An arginine rising from a helix, able to offer a positive charge, hydrogen bonds and a long flank for packing, is the most distinctive residue of this site. It belongs to the target, a DUF1883 domain-containing protein from Myxococcota, and the binder is a nanobody of 115 residues. All structures and outcomes here are computed rather than measured, so even a believable effect on binding remains a prediction.

Target sequence: MSDSVFKIECGPLSSVVVEMIGSAANVLVVDWNNLQNYRRGGTVRHLGGFYKQSPAVFRPGAGDWYVIVNSTGRTRASVSVRG

Starting nanobody: QVQLQESGGGLVQAGGSLRLSCAVSGITSSDYVMYWYRQAPGKQRELVAIIFTNGATDYADSAKGRFTISRDNTKNTVYLQMDNLKPEDTAVYYCNALFGGEDYWGQGTQVTVSS

Structure prediction before any mutation:
């Protein structure tokens, strides 16, 4: 069981690359407000979803972003920003 | 049986400092997300600081520049260093960890700042 949250900063053309080893996982990319909604169990507006294969790649636009990796099994994740 | 235990609270004069500790047991990794919250009497619990899986941090506006969250992996303990304390910082402070899709809370530690 793992539940990880990564804070990253993107430019307007950045890609967010999430690499995972182990079990399939939910990978969500959210802004600050939606991170709070995730915490309190509210409606979460996000990029991403459930991934069985790596990598998951996102282009969320400029700003601070939060990547949530949630798995019922063991998943090791790394998050990088390219471009 | 994840357990969080806060310590380090107490009475301090305005302008002083305190370091709160949150000792964690029942989690063997050190990459869990840790939050510090506080609750003053009659007010809603409010976020103070976060340390994320990758070690990045965020702070509430009221804490920026005065409070620092950090993690000591060798002790499995998360700290909140509070400097330049003000009477409005008086509250019960709680640590909160997100692990395995569940929130875990400590019992809280009282911080009282006298003018």
């Amino acid at each position: 069981m793992s539940d990880s949250v990564f804070k990253i900063e993107c430019g307007p053309l950045s890609s967010v690359v999430v690499e995972m080893i182990g079990s399939a996982a939910n990978v969500l990319v959210v802004d600050w407000n939606n991170l709070q909604n995730y915490r309190r169990g509210g409606t979460v507006r996000h990029l991403g979803g459930f991934y069985k294969q790596s990598p998951a790649v996102f282009r969320p636009g400029a700003g601070d972003w939060y990547v949530i990796v949630n798995s019922t099994g063991r998943t090791r994740a790394s998050v990088s920003v390219r471009g | 049986q994840v357990q969080l235990q806060e310590s380090g609270g107490g009475l301090v004069q305005a302008g002083g400092s305190l370091r709160l500790s949150c000792a964690v047991s029942g989690i063997t990794s050190s990459d869990y997300v840790m939050y510090w919250y506080r609750q003053a009497p009659g007010k809603q619990r409010e976020l103070v600081a976060i340390i994320f899986t990758n070690g990045a941090t965020d702070y509430a506006d009221s804490a920026k520049g005065r409070f620092t969250i950090s993690r000591d992996n060798t002790k499995n303990t998360v700290y909140l260093q509070m400097d330049n304390l003000k009477p409005e910082d008086t509250a019960v402070y709680y640590c909160n960890a997100l692990f395995g899709g569940e929130d875990y809370w400590g019992q809280g530690t009282q911080v009282t700042v006298s003018s």

Numbering runs sequentially along each chain and follows no antibody scheme. The arginine is target R39, which the binder meets with Y35 from CDR1, Y37 from the framework, and N96 and D103 from CDR3. Target W32, also helical, lies against binder L47 and I50. CDR2 runs alongside the target's N-terminal strand, from S4 to K7. The starting nanobody is the current lead until a design outperforms it, and each design is made from the current lead and compared with it.

The first design carries N96W and D103E, and predicted binding is reduced. Both original residues engage target R39, N96 by a hydrogen bond and D103 by a salt bridge. Tryptophan is much bulkier than asparagine, while glutamate keeps the charge but moves it outward. The variant cannot be placed reliably on the target, so crowding around the arginine is only an inference.

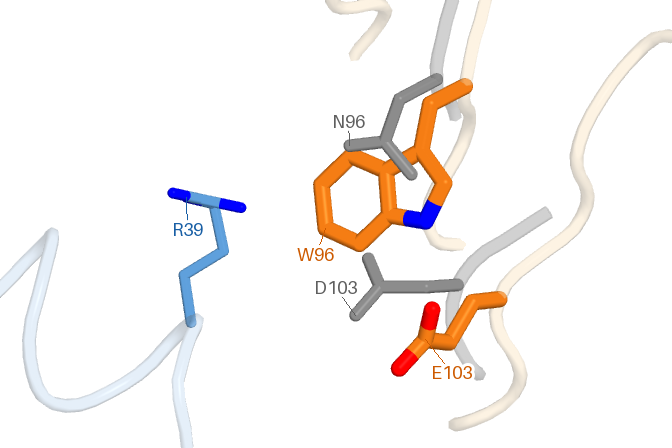
N96W and D103E near target R39, with old side chains in gray, new ones in orange and target residues in blue. Each close-up shows one of several predicted models, with close polar atoms joined by dashes; the text follows the consensus of the predictions, so the two can differ.

Pairing F52L with D58G is predicted to impair binding. Binder F52 rests against target V5, K7, L35 and Y66, bridging strand and helix. D58 forms a salt bridge with target K7 and a hydrogen bond to Y66. The edits remove an aromatic ring and a charge together, and with no dependable model of the complex, their costs cannot be separated.

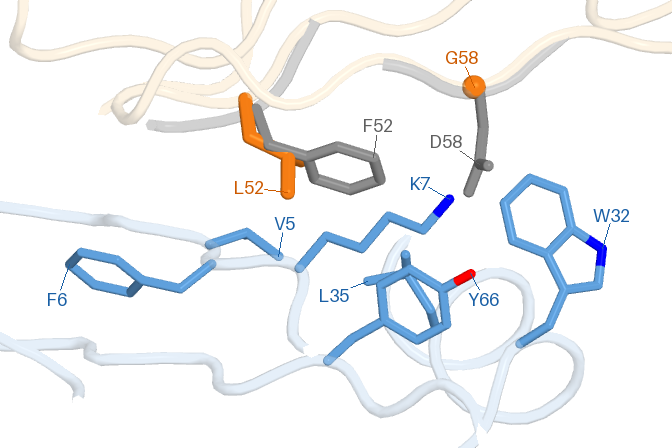
F52L and D58G laid onto the earlier pose, with target V5, K7, L35 and Y66.

With N54H and G101R, the predicted effect is negative. Binder N54 lies against target F6 and hydrogen-bonds to the backbone of K7, a bond that histidine's ring may be unable to reproduce. G101 only grazes target D3. An arginine there could in principle pair with that aspartate, but no trustworthy pose emerges to support the idea.

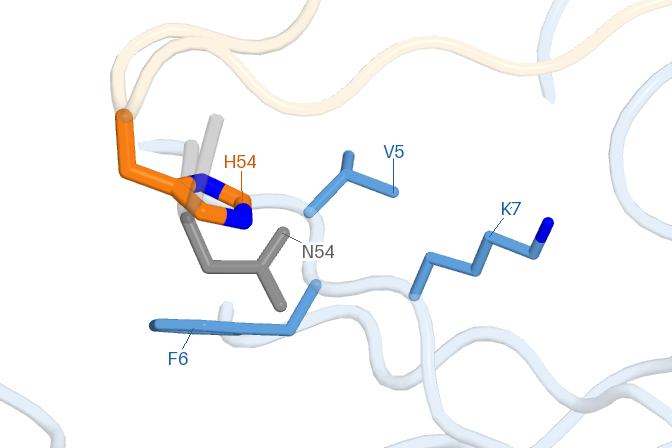
N54H beside target V5, F6 and K7.

Next come F52S and N96G, which reduce predicted binding. Serine is too small and polar to cover the target surface that the F52 ring covers, and glycine has no side chain to hydrogen-bond to target R39. The binding mode becomes uncertain, plausibly because both the strand side and the helix side of the interface lose support.

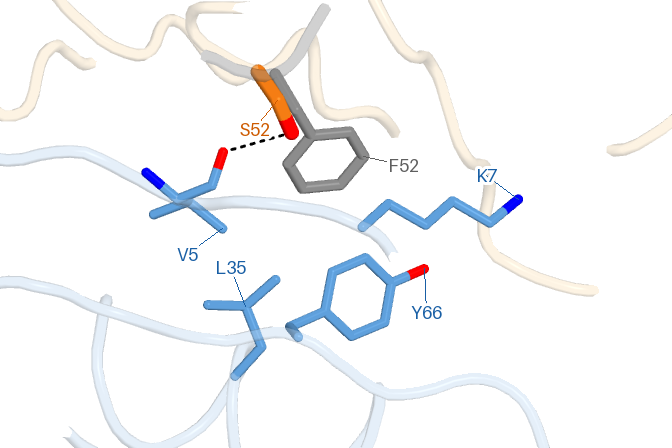
F52S among target V5, K7, L35 and Y66.

The combination of I50P and N54S is predicted to impair binding. Binder I50 supplies hydrophobic contact with target W32, and proline, lacking a backbone NH, tends to disturb the kind of strand it sits in. Serine may be too short for the bond N54 makes to the target backbone. Neither explanation can be checked, as the complex is poorly defined.

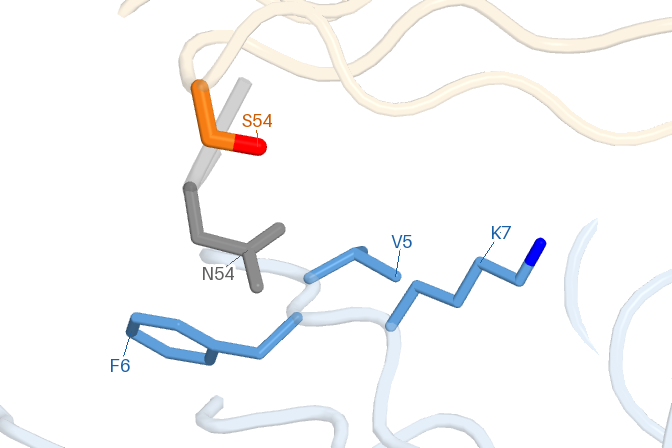
N54S beside target V5, F6 and K7.

Predicted binding is reduced when D58S is combined with D103S. The two aspartates form salt bridges, D58 with target K7 and D103 with target R39. Serine is neutral and has little reach, and the variant finds no convincing placement. The result does not show whether charge or reach matters, or at which position.

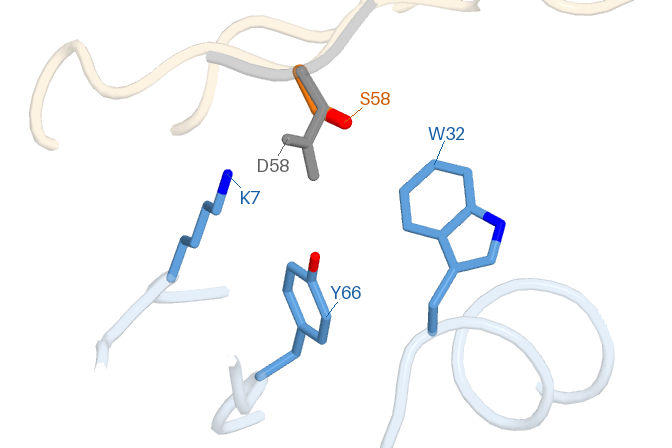
D58S laid onto the earlier pose, with target K7, W32 and Y66.

For F52G with L98V, the predicted effect is negative. Glycine strips the whole side chain from position 52, and valine shortens the leucine that leans on target D3. Lost packing along the target strand is a reasonable guess, though the modelled complex is too uncertain to confirm it.

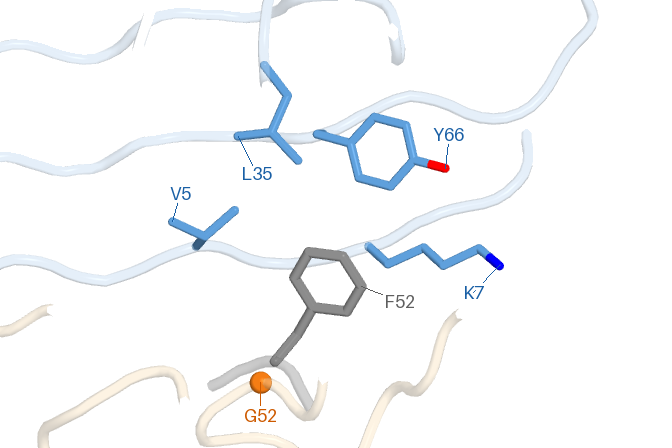
F52G laid onto the earlier pose, with target V5, K7, L35 and Y66.

I50Y and L98F together are predicted to impair binding. Each replaces an aliphatic side chain with a ring, one facing target W32 and the other target D3. Rings offer more surface but are wide and rigid, so they help only where there is room. Here no reliable arrangement is found, and a poor fit at either position could be responsible.

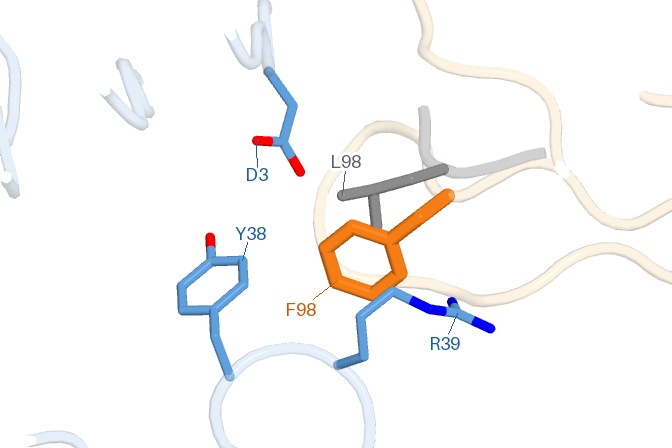
L98F laid onto the earlier pose, with target D3, Y38 and R39.

A design with N54I and N96E has reduced predicted binding. Isoleucine's side chain cannot make the hydrogen bond from N54 to the backbone of target K7. Glutamate might suit target R39, but it is longer than N96 and adds a second acid next to binder D103. The pose is unresolved, and the starting nanobody remains the current lead.

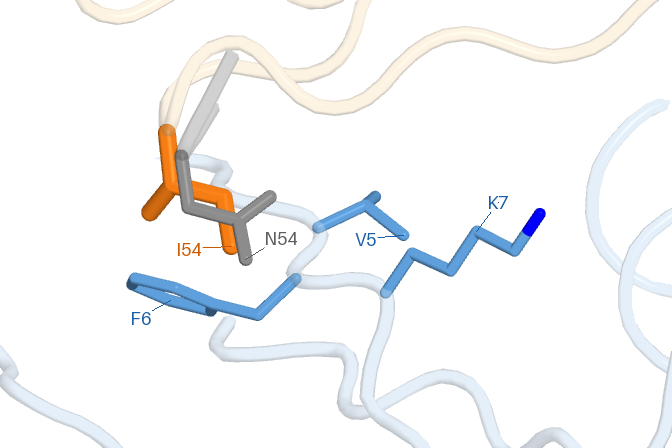
N54I laid onto the earlier pose, with target V5, F6 and K7.

With Y35F and A56L, predicted binding is greatly improved. Binder F35 lies against target R39 as the tyrosine did, now without a hydroxyl, and L56 offers the hydrocarbon stem of target K7 a larger partner than alanine.

The nanobody also shifts on the target. The backbones of framework residues R45 and L47 gain hydrogen bonds to target R40 and Q36 respectively, and L47 also packs against Q36. In exchange, binder V33 leaves target V5 and binder Y37 lets go of R39. The gain may come from this new seating as much as from either side chain. This design becomes the current lead, and both edits are carried forward.

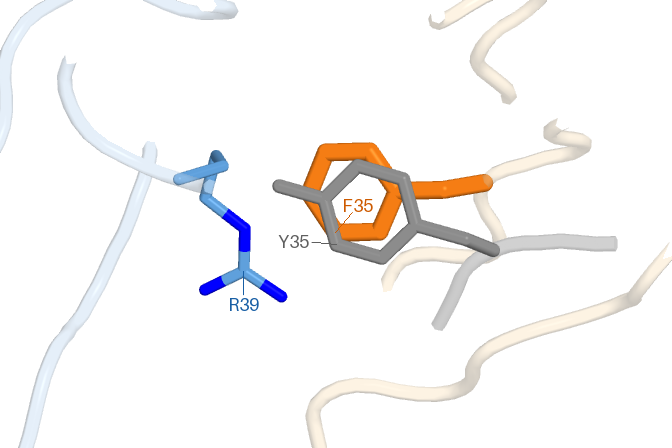
Y35F next to target R39.

The pair F52Y and T57I is predicted to impair binding severely. In the current lead, F52 contacts target F6, K7 and Y66, where an added hydroxyl might be crowded or lack a partner. T57 bonds to target K7 through its backbone, which isoleucine retains, so any harm there would probably be indirect. No credible pose is available to decide between them.

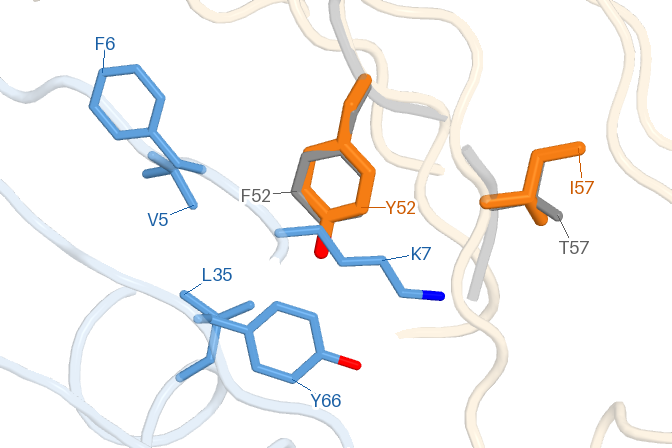
F52Y and T57I laid onto the earlier pose, with target F6, K7 and Y66.

F35M with Y59W has a strongly negative predicted effect. Tyrosine and phenylalanine at position 35 both present a flat face to target R39, which flexible methionine cannot do. Y59 only brushes target W32, so existing contacts say little about a tryptophan there. The complex loses definition, and the missing ring at 35 is one possible cause.

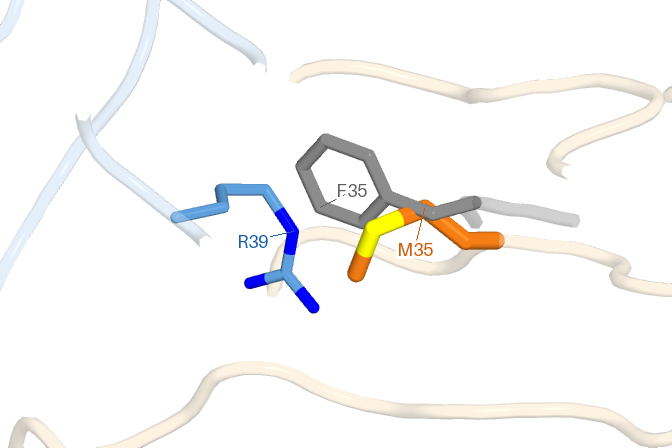
F35M next to target R39.

Predicted binding is sharply reduced by D58I and D103Y. Binder D58 pairs with target K7 and hydrogen-bonds to Y66, although it now also lies near the like-charged target D64. D103 pairs with target R39. Both small polar groups give way to bulkier, more hydrophobic ones that may fit poorly, and the nanobody can no longer be positioned with confidence.

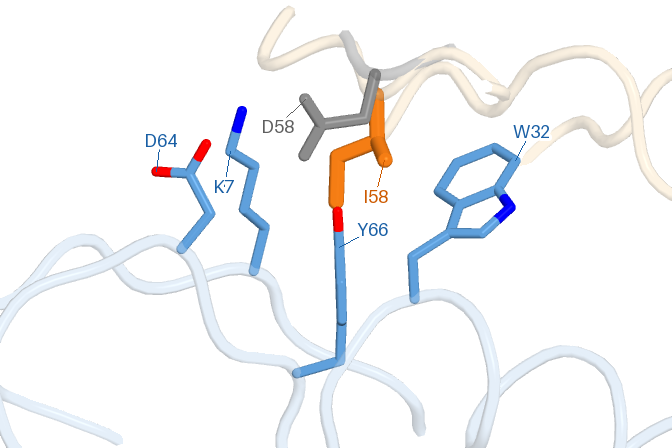
D58I laid onto the earlier pose, with target K7, W32, D64 and Y66.

When L98D is joined by G101I, the predicted effect is strongly negative. D98 gains a salt bridge with target R39, but gives up leucine's contact with target V5 and sits against the acidic target D3. I101 skims only target M1, where glycine also skimmed S2 and D3. Elsewhere, binder Q44 gains a hydrogen bond to target R40, while L56 loses its packing against target K7. The new polar bonds apparently cannot make up for a looser fit along the strand.

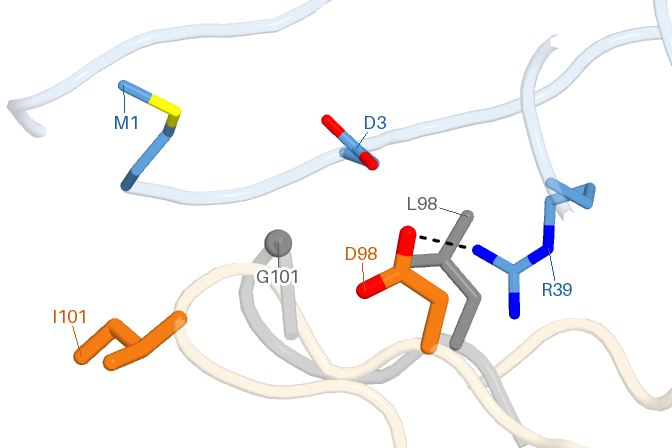
L98D and G101I with target M1, D3 and R39, the old binder laid onto the new pose.

F99W with D103N is predicted to improve binding. Position 99 has no consistent contact with the target before or after. N103 replaces the salt bridge to target R39 with a neutral hydrogen bond, and binder Y37 regains its own bond to that arginine. Unlike glutamate, serine or tyrosine, asparagine keeps the size and shape of aspartate, suggesting that geometry matters more than charge here, although W99 could contribute indirectly. Both edits pass into the current lead.

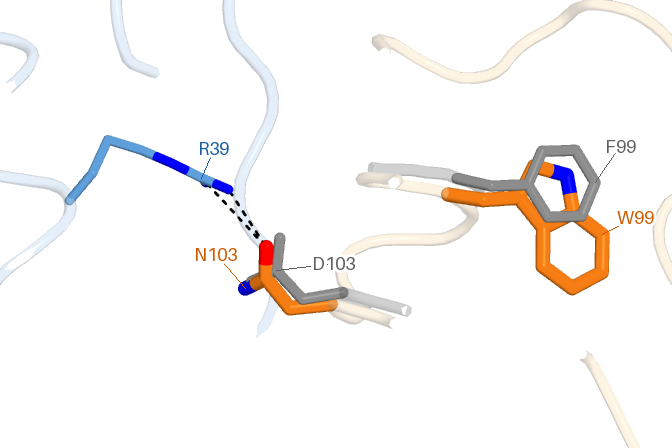
D103N and F99W, with target R39.

Predicted binding is greatly reduced with I50L and F52W. Leucine moves the branch point of the side chain touching target W32, and tryptophan enlarges the ring that lies against target V5, F6, K7 and Y66. No stable placement results. Smaller and larger replacements for F52 have now all fared worse, hinting at a close fit, though each came with a second edit.

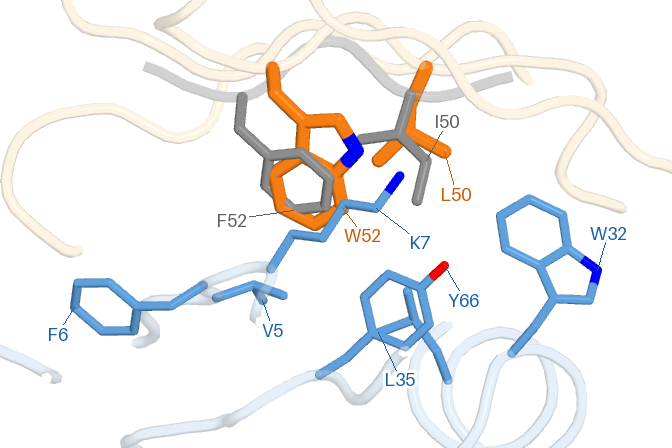
F52W and I50L among target V5, F6, K7, W32, L35 and Y66.

Combining D58N with N96W has a strongly negative predicted effect. Asparagine keeps the shape of D58 but cannot form its salt bridge with target K7. Tryptophan again displaces the small amide that bonds to target R39. The pose is unreliable, as in the earlier design with W96, which casts suspicion on that edit without clearing N58.

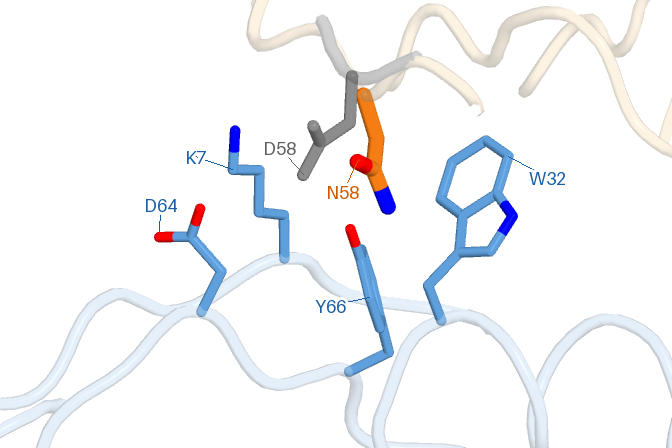
D58N laid onto the earlier pose, with target K7, W32, D64 and Y66.

With D58G and Y59L, predicted binding is improved. Glycine gives up the salt bridge to target K7 and the hydrogen bond to Y66, keeping only faint contact with these residues and W32. It also removes the negative charge near target D64. L59, like the tyrosine, hardly reaches target W32, and binder Q44 gains packing against target R40.

Relief of repulsion may help, but it cannot be the whole explanation, because designs with neutral serine, isoleucine or asparagine at 58 fared worse. So did D58G itself when paired with F52L in the starting nanobody. The partner edit and the background probably matter. This design becomes the current lead, keeping both edits.

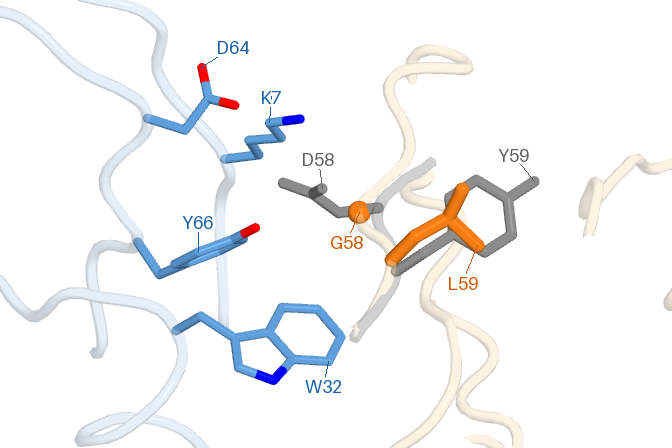
D58G and Y59L, with target K7, W32, D64 and Y66.

L56P together with L98F is predicted to impair binding severely. P56 still touches target K7, although proline constrains the CDR2 backbone. L98 spans target D3, S4 and V5, whereas F98 contacts only D3. The larger side chain thus covers less of the strand, which may account for part of the loss, and the current lead stays as it is.

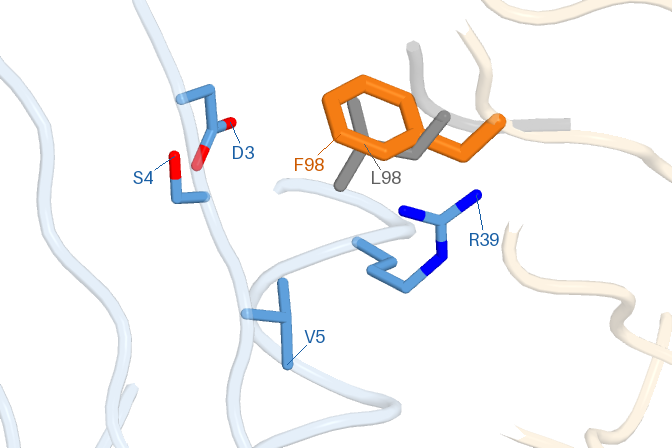
L98F with target D3, S4, V5 and R39.

The best design overall carries Y35F, A56L, D58G, Y59L, F99W and D103N. Its predicted binding is greatly improved over the start, and the modelled interface is moderately confident.

Final nanobody: QVQLQESGGGLVQAGGSLRLSCAVSGITSSDYVMFWYRQAPGKQRELVAIIFTNGLTGLADSAKGRFTISRDNTKNTVYLQMDNLKPEDTAVYYCNALWGGENYWGQGTQVTVSS

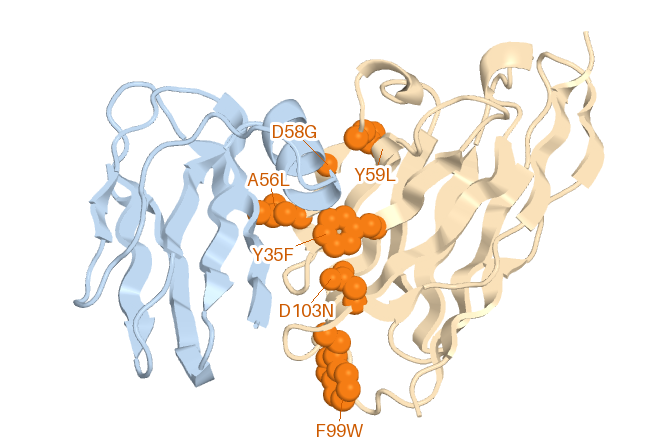
The whole final complex, with the target in pale blue, the binder in pale orange and side chains that differ from the start as orange spheres.

Since every edit was tested in a pair, what this target wants is best read as a pattern. On the helical side, the predictions favor surrounding target R39 with a phenylalanine at binder position 35 and neutral hydrogen-bonding partners at Y37, N96 and N103. They favor hydrophobic L47, I50 and A60 against target W32, with framework Q44, R45 and L47 bonding to target R40 and Q36.

Along the strand, the predictions favor phenylalanine at 52, leucine at 56 against target K7, and leucine at 98 across target D3 to V5. Backbone hydrogen bonds from binder T57 to target K7 and from G101 to target D3 complete the fit. Position 58 can do without a side chain, at least alongside L59.

The predictions argue against resizing F52, replacing I50, N54 or L98, putting bulk at 96, 101 or 103, and introducing proline at 50 or 56. They also discourage trading packing for a salt bridge, since the best design has no salt bridge to the target and relies on close-fitting hydrophobic side chains and well-placed hydrogen bonds.